# Shaping a minibinder against a high-potential iron-sulfur protein

The target is the high-potential iron-sulfur protein from Vulcanimicrobiota bacterium.

Target sequence: MASFGGMVTRRSGAQSKATQASMRYQNTPNGSMHCALCRFFIPAHDANSNGSCQIVEGSISPNGYCIAFAAKSE

Starting binder: DEFPEEIQELLKRFIEAIRNGNEEEIEEILEELVKETGVSRKEIRDAVKTFKRIVKESGQSIEELERILRLMFKLLVENR

Modelled complex:
């Protein structure tokens, strides 16, 4: 399951993502809310590097925030 | 066909209900979404909080809001 590039290659594409401006993305947290805690955030290999978001296009900081924030369920 | 037309109509009604402050309609749509998707009521209710924020704060057209909510909802269904 660790091998990449097999079965999950065409995840992009059903729906266009929102622009960062439209979701009022910022590179800084909003209180305790930040992308690393968001259910839609996809971290990079290095957790401190920018990753991506399933909702918002572009490079996303794990310390950032946007109004699409939704906390992960535990 | 991944996303039935019935769900699309629900999302349009949802956006308008949020904009109008029609809490009774919001609750009806929430229950229908639970029923149609099989996503837990708790998860749908948590998502509704985020949906409300987007609708009220983004300043986007109703068409753009529908696209965004449809994407969010599709992801919730995929993760159920």
């Amino acid at each position: 399951m660790a091998s990449f590039g097999g079965m999950v290659t065409r995840r992009s594409g059903a729906q266009s993502k929102a622009t960062q401006a439209s979701m009022r993305y910022q590179n800084t947290p909003n209180g305790s809310m930040h992308c690393a805690l968001c259910r839609f955030f996809i971290p990079a290999h290095d957790a401190n590097s920018n990753g991506s978001c399933q909702i918002v296009e572009g490079s996303i900081s794990p310390n950032g925030y946007c109004i699409a924030f939704a906390a992960k369920s535990e | 066909d991944e996303f039935p037309e019935e769900i699309q109509e629900l999302l349009k009604r949802f956006i308008e209900a949020i904009r109008n402050g029609n809490e009774e309609e919001i609750e009806e749509i929430l229950e229908e979404l639970v029923k149609e998707t099989g996503v837990s009521r708790k998860e749908i209710r948590d998502a509704v909080k985020t949906f409300k924020r987007i609708v009220k704060e983004s300043g986007q057209s109703i068409e753009e809001l529908e696209r965004i909510l449809r994407l969010m909802f599709k992801l919730l269904v995929e993760n159920r």

All structures and binding effects here are computed rather than measured, so they may be mistaken.

## The Phe40 patch and the target's loops

Problem: Binder Leu75, on helix 4, rests against target Phe40, Gln54 and Ile55. What does L75A do?

Solution: Predicted affinity rises, and this design becomes the parent, the basis for further mutations and comparisons. Ala75 still meets Phe40 and Gln54, while binder Gln60, Arg67 and Asn79 gain hydrogen bonds to the target's backbone. The smaller side chain may let the helix settle more favorably.

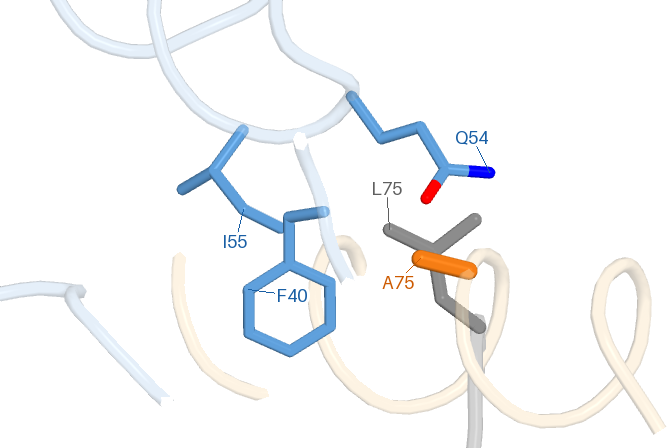
L75A beside target Phe40, Gln54 and Ile55, with the old side chain gray, the new one orange and target residues blue. Here and below, any dashes link polar atoms that lie close in one sampled model; only those that persist from model to model count as bonds in the text.

Problem: Binder Arg53 lies against target Ile67 and hydrogen-bonds to the backbone of Ile67 and Phe69. Binder Ala75 touches target Phe40 and Gln54. How does R53M+A75G fare?

Solution: It is predicted to bind far worse. No reliable bound arrangement emerges, so contacts cannot explain why. In general, methionine cannot replace arginine's hydrogen bonds, and glycine loosens helices.

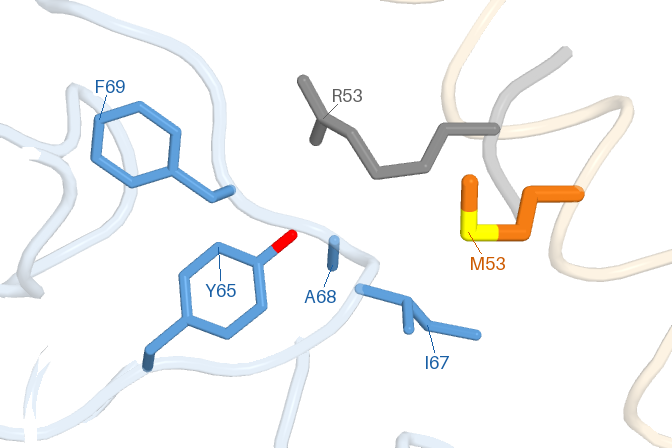
R53M near target Ile67 and Phe69.

Problem: Binder Arg67 hydrogen-bonds to target Ser16 and Lys17, and binder Arg70 leans on target Gln15. What follows from R67K+R70E?

Solution: Predicted affinity is about the same, and the parent stays. Neither new residue keeps a lasting contact, suggesting that these interactions are dispensable.

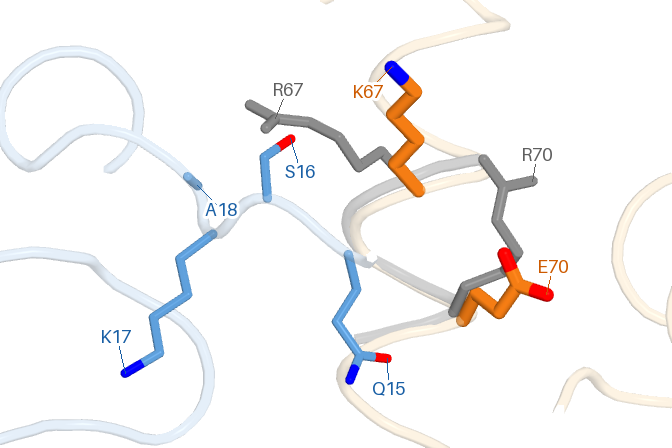
R67K+R70E beside target Gln15, Ser16 and Lys17.

Problem: Binder Lys42 grazes target Ser73, binder Arg53 and Gln60 bond to the target's backbone, and binder Ala75 meets target Phe40. What about K42A+R53Y+Q60L+A75T?

Solution: Predicted affinity falls sharply. Tyr53 still touches target Ile67 and Thr75 keeps alanine's partners, but binder positions 53, 60 and 79 lose their hydrogen bonds. Those losses may together explain the drop.

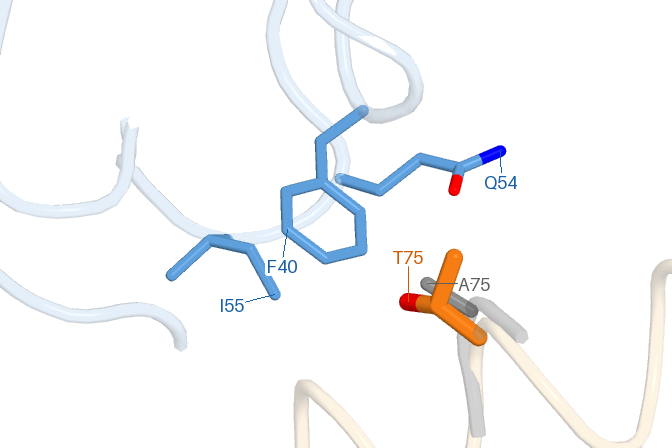
A75T beside target Phe40 and Gln54.

Problem: Binder Asp1 touches target Ala14, while binder Arg67 bonds to target Ser16 and Lys17. Does D1Q+R67S matter?

Solution: Predicted binding hardly changes, so the parent remains. Gln1 has no stable partner and Ser67 only brushes target Gln15 and Ser16, again suggesting a forgiving edge of the interface.

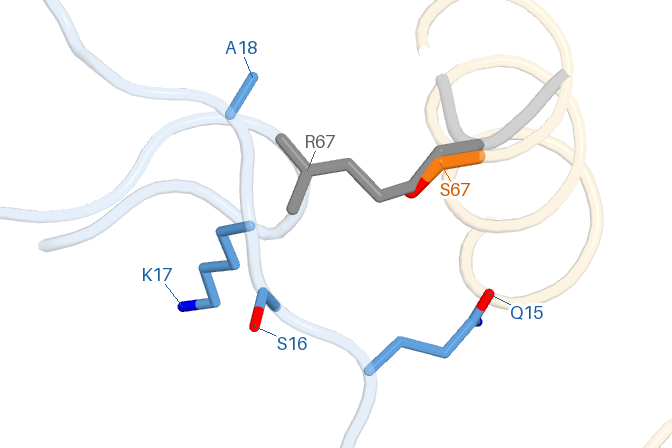
R67S near target Gln15 and Ser16.

## Helices 3 and 4 across the target's face

Problem: Binder Asp46 forms a salt bridge with target Arg39, binder Arg53 bonds to target Ile67 and Phe69, and binder Arg70 meets target Gln15. Binder Glu64 has no regular partner. What does D46Q+R53K+E64R+R70Y do?

Solution: The design is less likely to bind, by the model. The binder shifts, with Gln46 hydrogen-bonding to target Arg39 and Ala71, and Lys53 to target Tyr65. Lysine may be unable to reproduce the backbone bonds of arginine's broad tip, though its effect is not isolated.

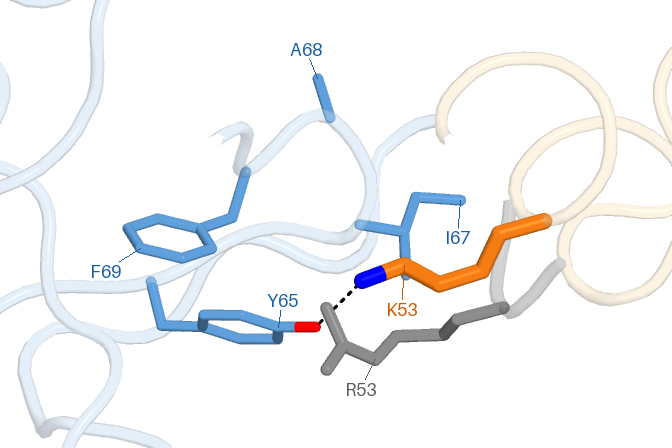
R53K near target Tyr65, Ile67 and Phe69.

Problem: Binder Thr50 and Ile54 together cover target Met23, Ile67 and Ala68. Binder Glu57 contacts target Arg24 and Ile67, while binder Glu64 is free. How does T50S+I54P+E57D+E64A compare?

Solution: Predicted affinity is much lower. Asp57 gains a salt bridge to Arg24, but Pro54 scarcely reaches Ile67, and binder Arg53 loses its backbone bonds. Proline plausibly distorts helix 3 while removing hydrophobic contact, although the other mutations may contribute.

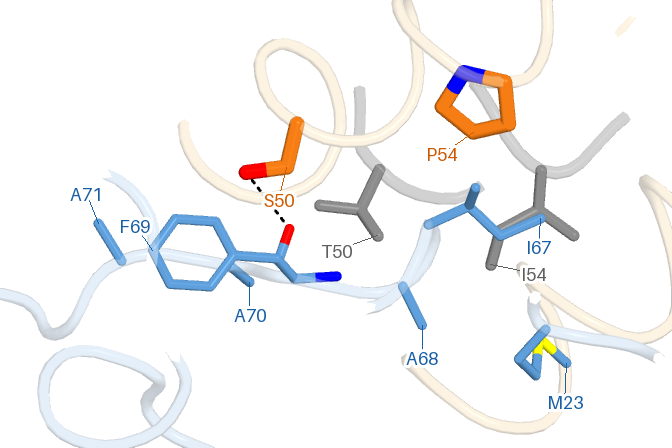
T50S+I54P beside target Met23, Ile67, Ala68 and Phe69.

Problem: Binder Met72 nestles against target Phe40 and Ile55, and binder Asp1, Arg67 and Arg70 contact the target loop from Ala14 to Lys17. What happens with D1F+R67L+R70E+M72I?

Solution: The combination is predicted to diminish binding. The three loop contacts disappear, and Ile72 only skims Phe40 and Ile55. Similar loop losses are tolerated in earlier trials, so suspicion falls on isoleucine's shorter reach.

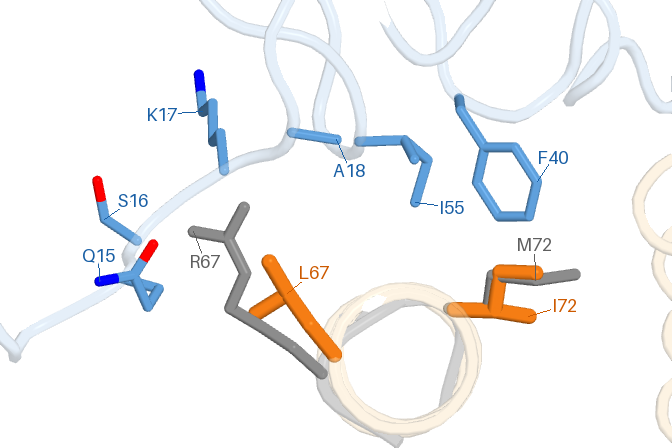
R67L+M72I with target Ser16, Lys17, Phe40 and Ile55.

Problem: Binder Lys42, Glu57, Arg67 and Leu76 meet target Ser73, Arg24, Ser16 and Phe40, respectively. What is the effect of K42R+E57H+R67K+L76F?

Solution: Predicted affinity falls. His57 preserves glutamate's contacts, and Phe76 reaches target Arg39 as well as Phe40. Lys67 loses hydrogen bonds, but that is tolerated elsewhere, so the contacts offer no clear explanation.

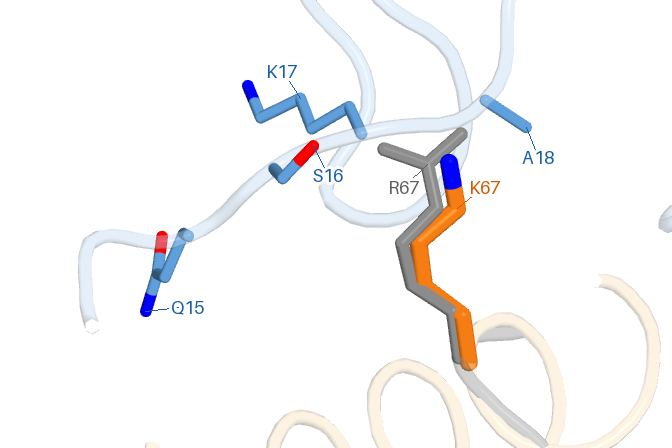
R67K near target Ser16 and Lys17.

Problem: Binder Leu71 lies against target Gln15 and Lys17, while binder Lys42, Gln60 and Arg67 reach target Ser73, Ser22 and Ser16, respectively. How does K42L+Q60R+R67F+L71F fare?

Solution: By the model, it is far less likely to bind. Both phenylalanines contact target Ala18 and Met23, the binder moves, and helix 3 loses packing. Binder Arg60 also sits near the positive target Arg24. Added bulk and charge repulsion could both contribute.

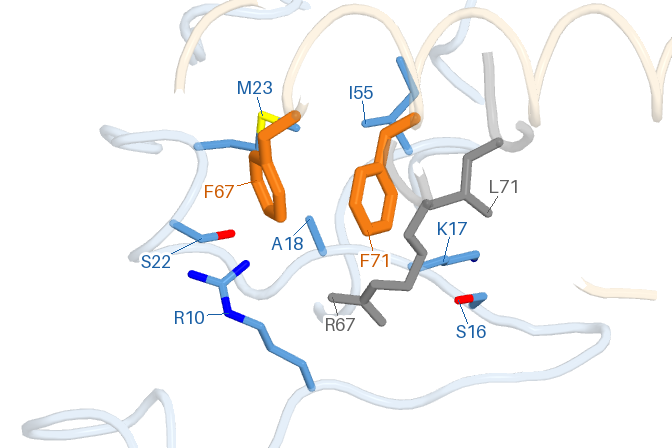
R67F+L71F beside target Lys17, Ala18 and Met23.

Problem: Binder Lys42 makes glancing contact with target Ser73. What does K42R do alone?

Solution: Predicted affinity holds about level, and the parent is kept. Arg42 merely brushes target Ser73 and Glu74, probably too lightly to matter.

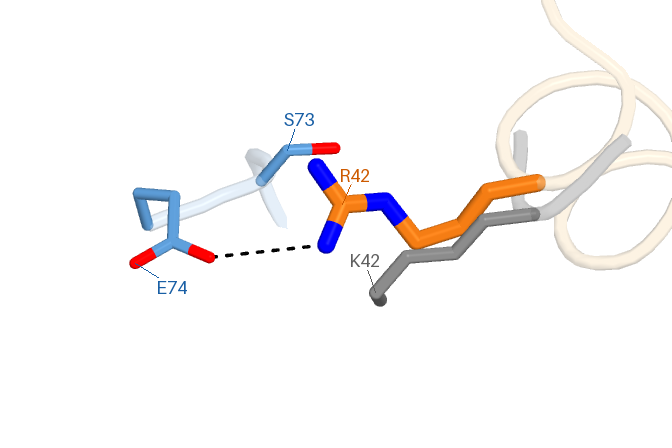
K42R near target Ser73 and Glu74.

Problem: Binder Thr50 sits on target Ala68 and bonds to the backbone of target Phe69. Binder Asp1, Arg67 and Arg70 line the loop around target Gln15. What comes of D1M+T50W+R67Y+R70E?

Solution: The design is predicted to bind much worse. Trp50 lies against target Arg39 and Ala70, the binder is displaced, and its Arg53 and Ile54 lose packing against target Ile67. Tryptophan may be too large for threonine's place, though it is not tested alone.

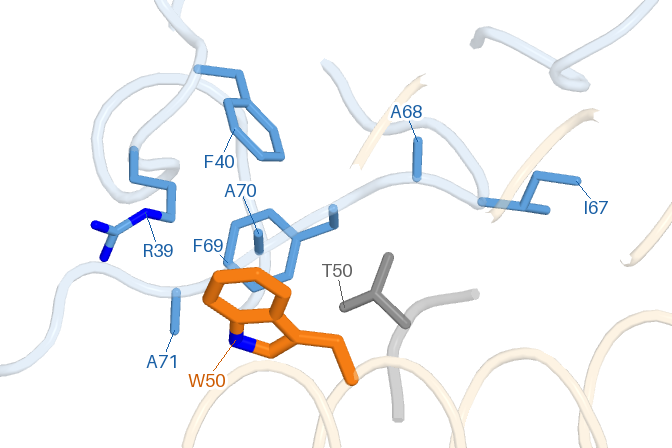
T50W among target Arg39, Ala68, Phe69 and Ala70.

Problem: Binder Glu57 touches target Ile67 and bonds through its backbone to target Arg24. Binder Asp1, Arg67 and Leu76 meet target Ala14, Ser16 and Phe40, respectively. What about D1W+E57D+R67N+L76V?

Solution: Predicted affinity falls steeply. Asn67 and Val76 retain contacts, but Asp57 hardly reaches Arg24, binder Thr50 loses its hydrogen bond, and binder Arg53 loses packing. A less snug helix 3 is one possible cause.

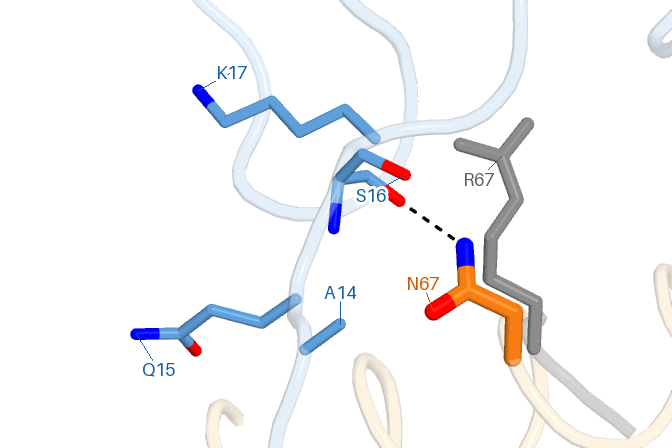
R67N near target Ser16 and Lys17, with the old binder laid onto the new pose.

## Met23 and the rim of the interface

Problem: Binder Ile68 rests on target Met23, and binder Arg70 on target Gln15. How does I68A+R70M compare?

Solution: Predicted affinity is lower. Ala68 only grazes Met23, and Met70 has no lasting partner. Since an earlier trial gives up Arg70's contact at little cost, reduced hydrophobic packing at position 68 seems the likelier reason.

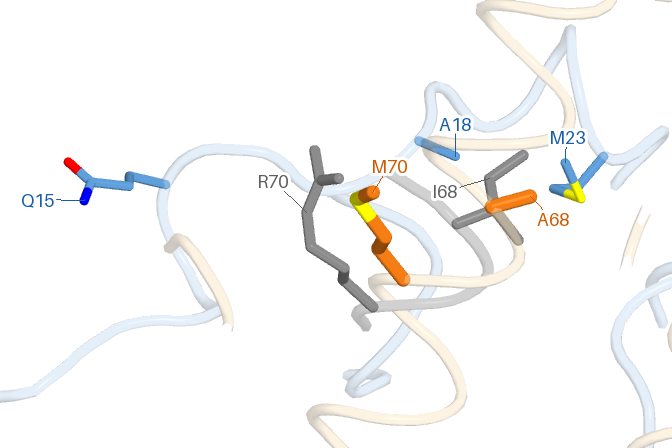
I68A+R70M with target Gln15, Ala18 and Met23.

Problem: Binder Asp1 touches target Ala14, while Gly59, in a binder loop, has no consistent contact. What does D1S+G59D do?

Solution: The pair is predicted to boost binding, and this design becomes the parent. Neither new residue steadily touches the target. Binder Arg67 gains packing against target Ser16, but the contacts do not clearly explain the improvement.

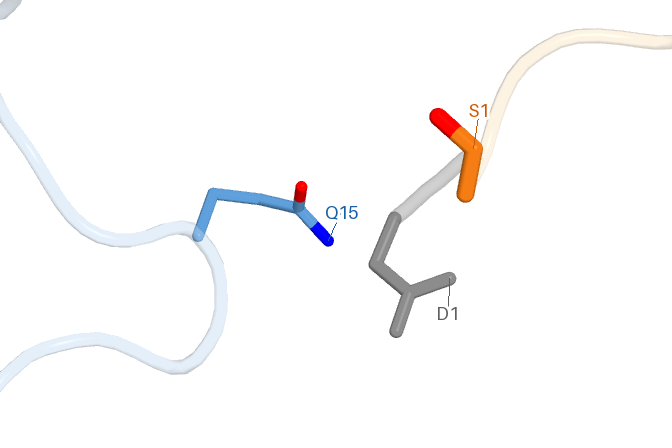
D1S near target Gln15, with the old binder laid onto the new pose.

Problem: In this parent, neither Asn22 nor Lys42 of the binder keeps a target contact. What follows from N22D+K42R?

Solution: Predicted binding is essentially unchanged, and the mutations are left behind. Asp22 stays unengaged and Arg42 skims target Ser73, consistent with both being peripheral.

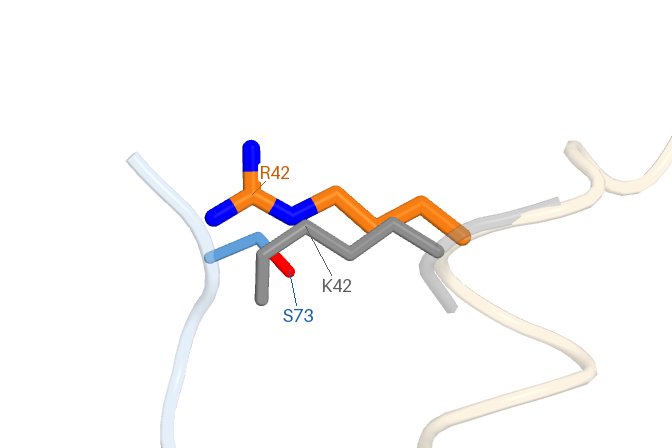
K42R beside target Ser73.

Problem: Binder Arg67 touches target Ser16 and bonds to its backbone, while binder Ile15, Arg45 and Glu64 have no firm target partners. How does I15V+R45K+E64N+R67K fare?

Solution: Predicted affinity is higher, making this the new parent. Lys67 now lies against target Gln15 and the other three remain unengaged. Binder Thr50 loses its hydrogen bond, and binder Glu57 its packing. These contacts leave the gain unexplained, and no single mutation can take the credit.

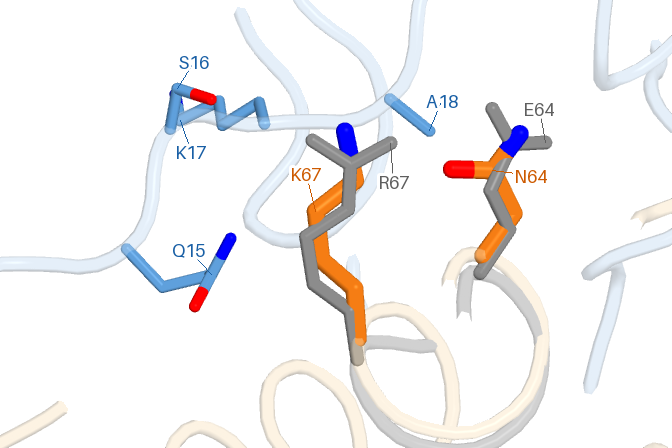
E64N+R67K with target Gln15, Ser16 and Lys17.

Problem: Binder Asp46 pairs with target Arg39, binder Glu57 and Gln60 hydrogen-bond to target Arg24 and Ser22, and binder Lys42 brushes target Ser73. What happens with K42P+D46S+E57D+Q60M?

Solution: The design is predicted to bind far worse. Met60 contacts target Ser22 and Met23, and Asp57 keeps the backbone bond, but Ser46 cannot form the salt bridge. That loss, a proline in helix 3 and the shortened residue 57 are all possible contributors.

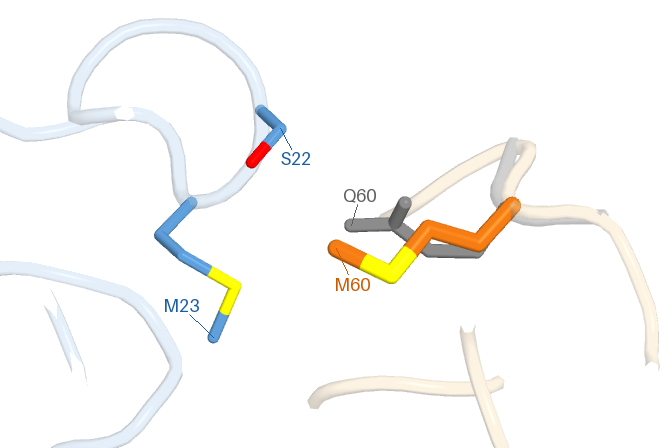
Q60M beside target Ser22 and Met23.

## The whole interface

The best design carries D1S+I15V+R45K+G59D+E64N+R67K+L75A. Its predicted affinity is far higher than the starting binder's, and its interface is modelled with confidence.

Final binder: SEFPEEIQELLKRFVEAIRNGNEEEIEEILEELVKETGVSRKEIKDAVKTFKRIVKESDQSIENLEKILRLMFKALVENR

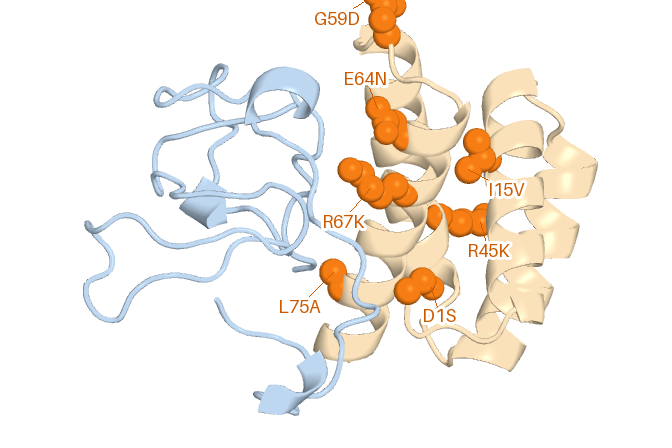
The final complex, with the target pale blue, the binder pale orange and side chains that differ from the start as orange spheres.

On binder helix 3, the predictions favor a compact Thr50 against target Ala68, an Arg53 bonding to the backbone of target Ile67 and Phe69, and a hydrophobic Ile54 over target Met23, Ile67 and Ala68. The binder's acidic Glu43 and Asp46 pair with target Arg39, while its Glu57 and loop residue Gln60 bond to target Arg24 and Ser22.

On helix 4, they favor a small Ala75 beside target Phe40, with Ile68 and Met72 long enough to reach the target's hydrophobic side chains. Binder Leu71 rests on target Gln15 and Lys17, and the binder's polar Asn79 bonds to target Arg39 and Gln54. Binder positions 1, 42, 67 and 70 appear more tolerant.

Most warnings come from combined mutations and are therefore tentative. The predictions lean against proline or glycine in the contact helices, large aromatics at binder positions 50 and 71, replacing Arg53, shortening Glu57, and placing positive charge near target Arg24.